# Reshaping a minibinder's interface with an ABM domain protein

The starting design is an 80-residue minibinder that rests its third and fourth helices against a mostly helical surface of its target, an ABM domain-containing protein from Actinomycetota.

Target sequence, possibly one domain of the protein: MIVITRYSVPEADTEAFQSDAAVAVEVLSRRPGFLGHRLGRAADDPSLWTVVTEWEGAGFYRRALSDFDVKVHAVPLLSRAIDEPTAFELLTSDGSRS

Starting binder: SLPISRDVRRRLERLLAGLRATPVGRIDPEGVREAYAGIVERVEDPRSREVLEAFARTLQRLPASEFRQIVEMLFVILDN

Structure prediction before any mutation:
């Protein structure tokens, strides 16, 4: 399972967004089934950001959203995401990276 | 789930209905923030209150165009 959230972040909010994203990822990372994250910014649009998280499965992600610390410290950030599908079943991957 | 009283839930429902019925350019952002803060003050359960306070800080930092989806997400996590 991968969860891809995209955010429209004005330049003035860049530092606050990165701080909020770091806190959100930290809290999510403590949940069973969390595998990792990527934080990125669009190469051609400095206001467009993405947070990608990977989970062992959809059930792990759904249970993570029920956690109190996740609700307090991560969900407020996630609620800012552009309104689009975010949760994707991972069908293939390159397992050779290190 | 996080417990909230029927009164608190009704007030949140009215706030969301207002956001859905109001064109974004006509939304009064400070009025919405104040109405939401007043709702948070009515929450008795300390864990529910902490979650709603986190969302209050988010509403404080975001434009009115984001308010509807934030309140919709709040309902999702209150029931989850």
């Amino acid at each position: 399972m991968i969860v891809i959230t995209r955010y429209s972040v004005p330049e003035a909010d860049t530092e606050a967004f990165q701080s909020d994203a770091a806190v959100a990822v930290e809290v999510l990372s403590r949940r069973p089934g969390f595998l990792g994250h990527r934080l990125g910014r669009a190469a051609d649009d400095p206001s467009l950001w993405t947070v990608v998280t990977e989970w062992e499965g959809a059930g792990f992600y759904r249970r993570a959203l029920s956690d109190f610390d996740v609700k307090v410290h991560a969900v407020p950030l996630l609620s800012r995401a552009i309104d689009e599908p975010t949760a994707f079943e991972l069908l293939t991957s390159d397992g050779s990276r290190s | 789930s996080l417990p909230i009283s029927r009164d608190v839930r009704r007030r949140l429902e009215r706030l969301l209905a207002g956001l859905r019925a109001t064109p974004v350019g006509r939304i009064d952002p400070e009025g919405v923030r104040e109405a939401y803060a007043g709702i948070v003050e009515r929450v008795e359960d300390p864990r529910s209150r902490e979650v709603l306070e986190a969302f209050a800080r988010t509403l404080q930092r975001l434009p009115a165009s984001e308010f509807r989806q934030i309140v919709e997400m709040l309902f999702v996590i209150l029931d989850n």

Binder helix 3 runs across target F68, V72, V75 and P76, while helix 4 meets target K71, V75, S79 and A81. Every structure and effect on binding here comes from computation, with nothing measured. Each mutant is built on, and compared with, the best design so far.

## The middle of helix 3

Are E50L and A54L together a help, a hindrance or neither?

Prediction: a hindrance. Binder E50 originally lies against target F68 and V72, and binder A54 against V72. The mutant has no reliable modelled pose. Leucine may crowd position 54, but either substitution could be responsible.

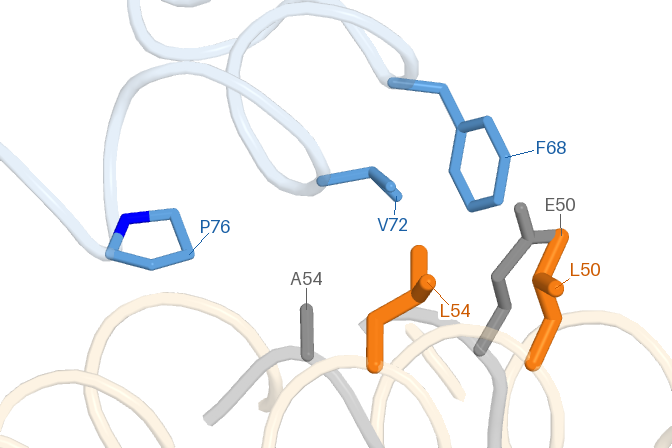
E50L and A54L near target F68, V72 and P76, with old side chains gray, new ones orange and target residues blue. Throughout, dashed lines are the polar contacts of just the one model drawn; the text counts only contacts that most of the models share.

What does A54G do to the interaction?

Prediction: it loosens it. Glycine removes the methyl group touching target V72, and the binder's placement becomes uncertain. Lost packing and a more flexible helix are both plausible causes.

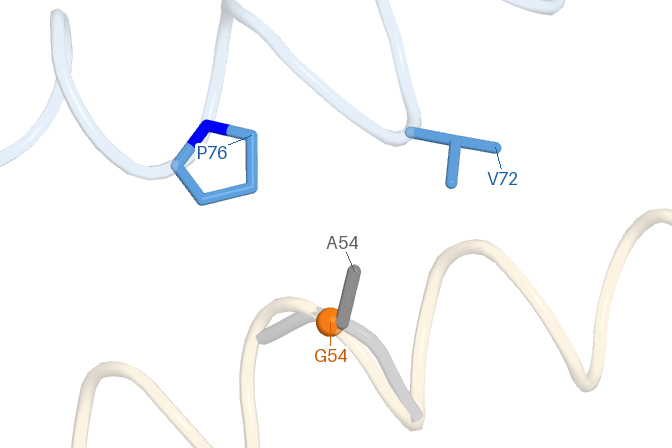
A54G beside target V72 and P76.

## Glancing contacts from helix 4 and the N-terminus

Is I70T a downgrade from the best design so far?

Prediction: yes, a downgrade. Binder I70 only grazes target S79, and the mutant cannot be placed reliably, so contacts explain little. The more polar threonine may support helix 4 less well.

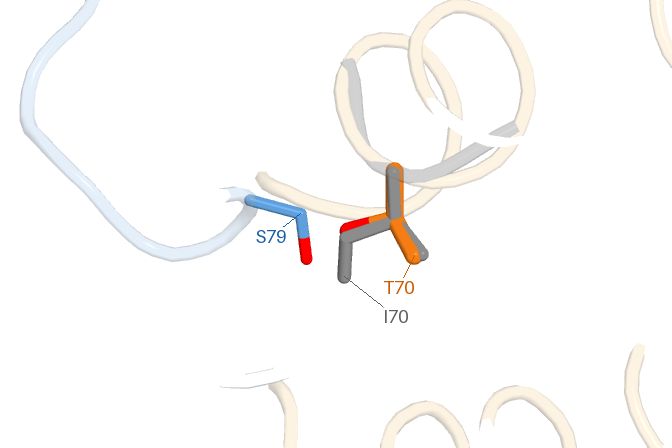
I70T beside target S79.

What does L2Y do to binding?

Prediction: it weakens binding. Binder L2, in the N-terminal loop, brushes target F68 and K71. No dependable pose emerges with the larger tyrosine, leaving the cause unclear.

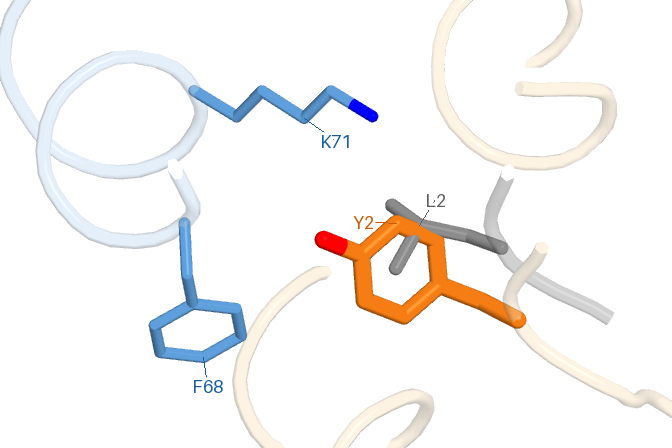
L2Y near target F68 and K71.

## Around target V75

How does F55I affect binding strength?

Prediction: binding strength decreases. On binder helix 3, F55 covers target V75 and P76. The mutant's pose is unresolved, but a shorter, branched isoleucine probably covers this nonpolar patch less well than a broad ring.

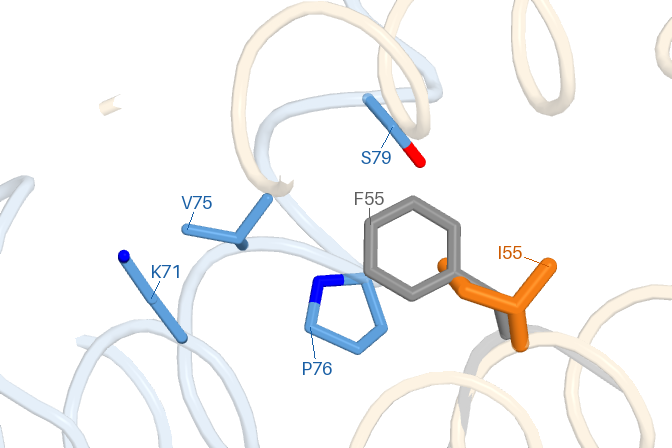
F55I among target K71, V75, P76 and S79.

True or false: with I77A, the binder falls behind the best design so far?

Prediction: false; it binds far better. On binder helix 4, I77 touches target K71 and V75 and makes a backbone hydrogen bond to K71. Alanine keeps both K71 interactions and gives up V75, while binder Q69 gains contact with target D83. Isoleucine may have been too bulky to let the helix settle. I77A is carried forward.

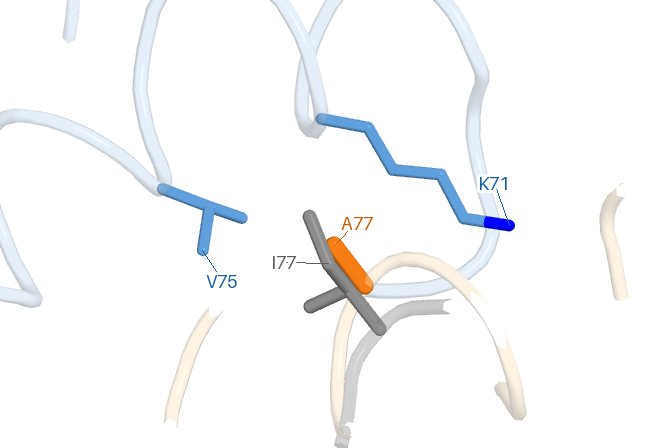
I77A beside target K71 and V75.

## Helix 3 and the surface near target R80

What is the verdict on R61T: help, hindrance or neither?

Prediction: neither, really. Binder R61, on helix 3, forms a salt bridge with target D20 but sits near the positive target R80. Threonine makes no lasting contact, so attraction and repulsion may disappear together. R61 stays.

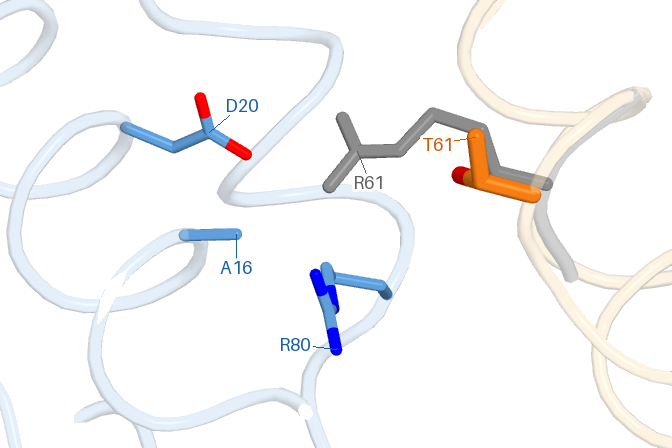
R61T near target A16, D20 and R80.

What do F55Y and E66R together do to the interaction?

Prediction: they loosen it greatly. Binder F55 lies on target V75 and P76, and binder E66, on helix 4, skims target R80. The mutant yields no trustworthy pose. Tyrosine could bury a hydroxyl against nonpolar surface, and arginine could repel R80, but their effects cannot be separated.

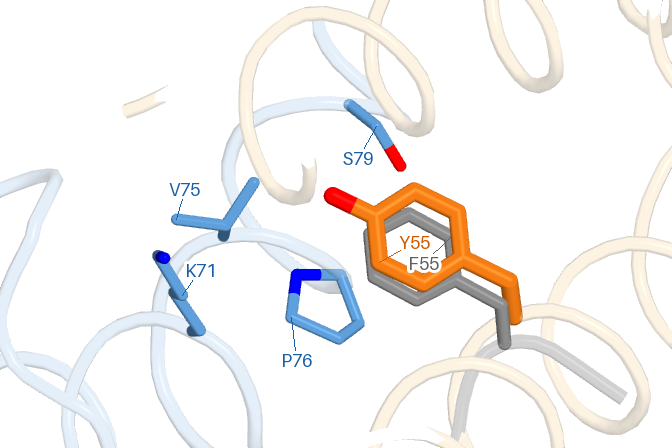
F55Y among target K71, V75, P76 and S79.

## The N-terminal loop

Should L2K count as a downgrade?

Prediction: yes, a large one. Binder L2 lightly touches target K71, whereas lysine finds no steady partner, and binder V51 gains contact with K71. Repulsion between lysines is conceivable, but would not explain the earlier loss with tyrosine. Leucine may have a structural role that these contacts do not reveal.

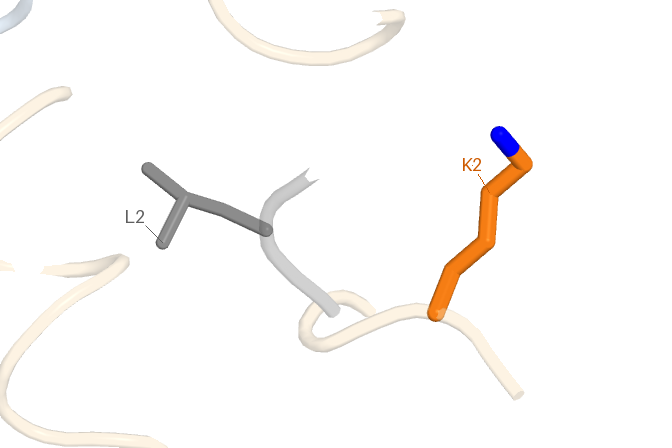
L2K, with the old binder laid onto the new pose and no target residue close enough to draw.

## The target surface from K71 to R80

What happens to binding with M73F?

Prediction: binding strengthens. On binder helix 4, M73 meets target V75 and S79. Phenylalanine keeps both and also reaches target L78, suggesting that its rigid ring fills this largely nonpolar site more completely. M73F is carried forward.

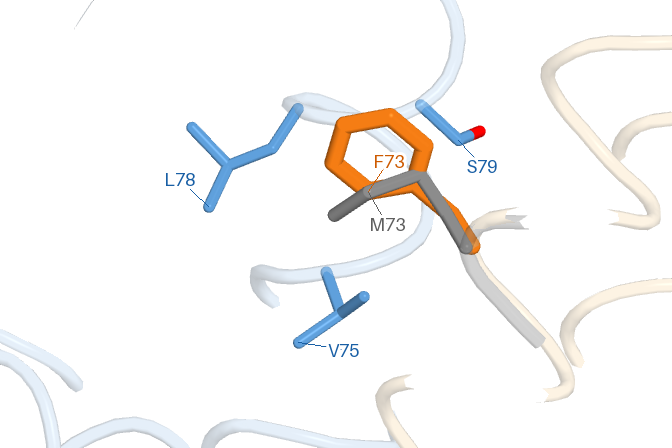
M73F beside target V75, L78 and S79.

What is the impact of V51L with L62A on binding strength?

Prediction: binding strength increases. On binder helix 3, leucine at 51 trades valine's contact with target F68 for K71 and V72. In the following loop, A62 touches target R80 as leucine did.

Binder T58 and E66 now also pack against R80, and binder L2 against target F68, while binder Q69 leaves target D83. A smaller residue at 62 may let its neighbours close around R80, though this mutant alone cannot assign credit. Both substitutions are carried forward.

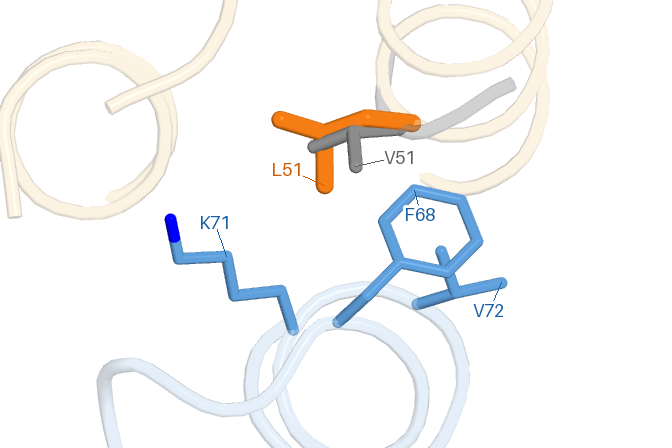
V51L beside target F68, K71 and V72.

## Charged contacts and the helix faces

True or false: R68V binds less well than the best design so far?

Prediction: false; it binds about as well. Binder R68, on helix 4, forms a salt bridge with target D83, while valine has no stable contact. The bridge seems to add little, perhaps because water competes for both charges. R68 stays.

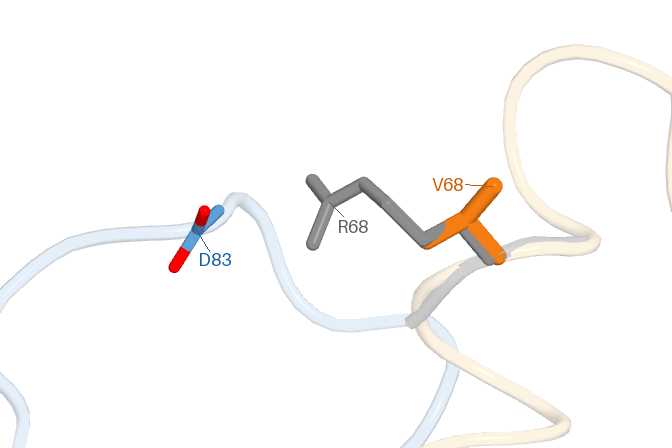
R68V near target D83.

Do A54W and A77D together help, hinder or do neither?

Prediction: they hinder severely. Binder W54 touches target V72 as alanine did, but binder D77 meets target S66, losing alanine's packing and backbone hydrogen bond with target K71. The whole pose shifts: among other changes, binder E50 and L51 leave V72, and binder F55 picks up K71. Bulk at 54, or added size and charge at 77, may displace the helices.

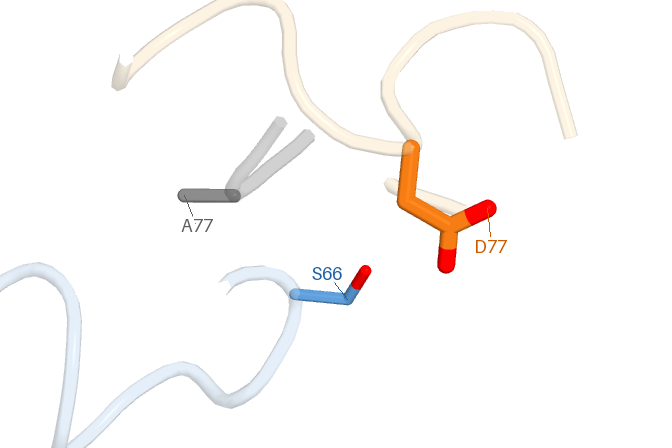
A77D near target S66, with the old binder laid onto the new pose.

What does R61W do to the interaction?

Prediction: nothing notable; the interaction holds. Tryptophan gives up the salt bridge to target D20 and merely brushes target R80, now without a like charge. Binder Q69 regains target D83. Together with R61T, this suggests a tolerant position, and R61 again stays.

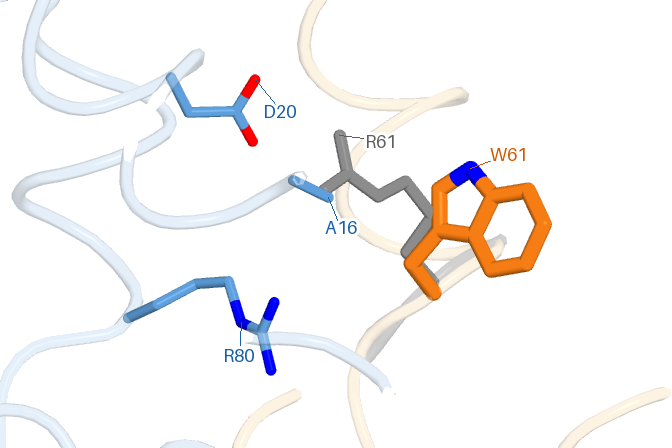
R61W near target A16, D20 and R80.

Is E50F with A77W a downgrade?

Prediction: yes, a steep one. Binder F50 keeps glutamate's contacts with target F68 and V72. Binder W77 lies against target L65 and V75, abandoning both of alanine's interactions with target K71. Binder L51 loses target V72 and binder R68 loses its salt bridge, although binder Q69 gains a hydrogen bond to the backbone of target R80. Crowding at 77 would fit the results with isoleucine and aspartate, but E50F may contribute.

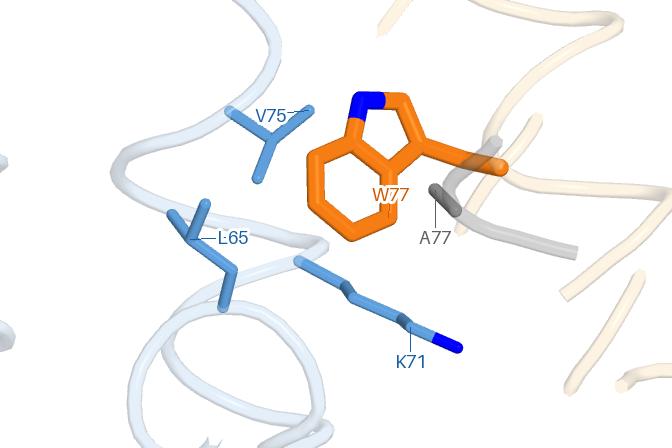
A77W among target L65, K71 and V75.

## Helix 3 beside target F68

What does R47W do to binding?

Prediction: nothing notable; binding holds steady. Arginine and tryptophan both rest on target F68, and the aromatic ring finds no additional partner. R47 stays.

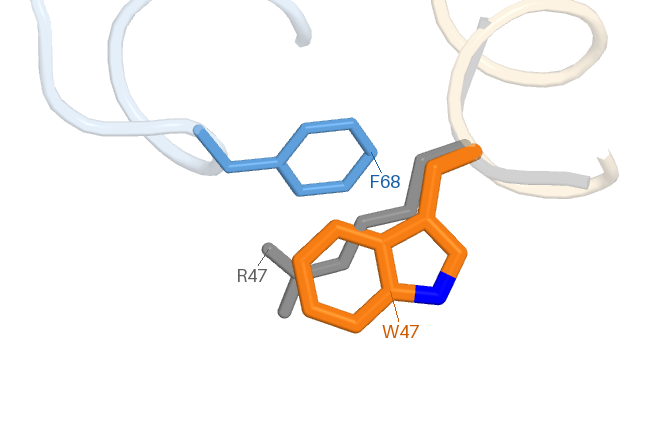
R47W beside target F68.

How does L51V affect binding strength?

Prediction: it is essentially unaffected. Valine returns to target F68 in place of K71 and V72. Binder L2 loses its packing on target F68 and binder E66 its packing on target R80, while binder Q69 regains target D83. Since A62 is still present, L62A is the likelier source of the earlier paired gain. L51 stays.

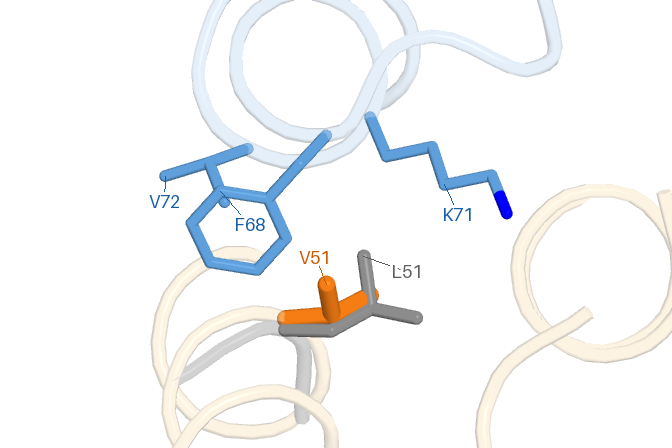
L51V beside target F68, K71 and V72.

## The whole interface

The best design overall carries V51L, L62A, M73F and I77A. Its interface is modelled with confidence, and it is predicted to bind far better than the start.

Final binder: SLPISRDVRRRLERLLAGLRATPVGRIDPEGVREAYAGIVERVEDPRSRELLEAFARTLQRAPASEFRQIVEFLFVALDN

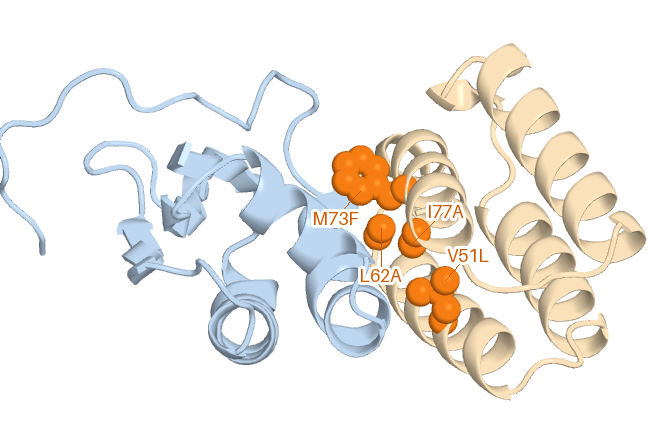
The final complex, with the target pale blue, the binder pale orange and side chains that differ from the start as orange spheres.

The predictions favor broad nonpolar rings around target V75: binder F55 also covers target P76, and binder F73 extends to target L78 and S79. They favor alanine at binder 77 against target K71, at 54 against target V72 and probably at 62 against target R80. Binder L2 and I70 are worth keeping despite their light initial contacts. In the final model, binder Q69 hydrogen-bonds to the backbone of target S79 and A81, and binder E66 forms a salt bridge with R80, though neither is tested alone.

Binder positions 47, 61 and 68 tolerate the replacements tried, and 51 accepts valine or leucine. The predictions argue against glycine at 54, isoleucine at 55, threonine at 70, and tyrosine or lysine at 2. With less certainty, because the substitutions come in pairs, they also discourage bulky residues at 54, aspartate or tryptophan at 77, and F55Y combined with E66R.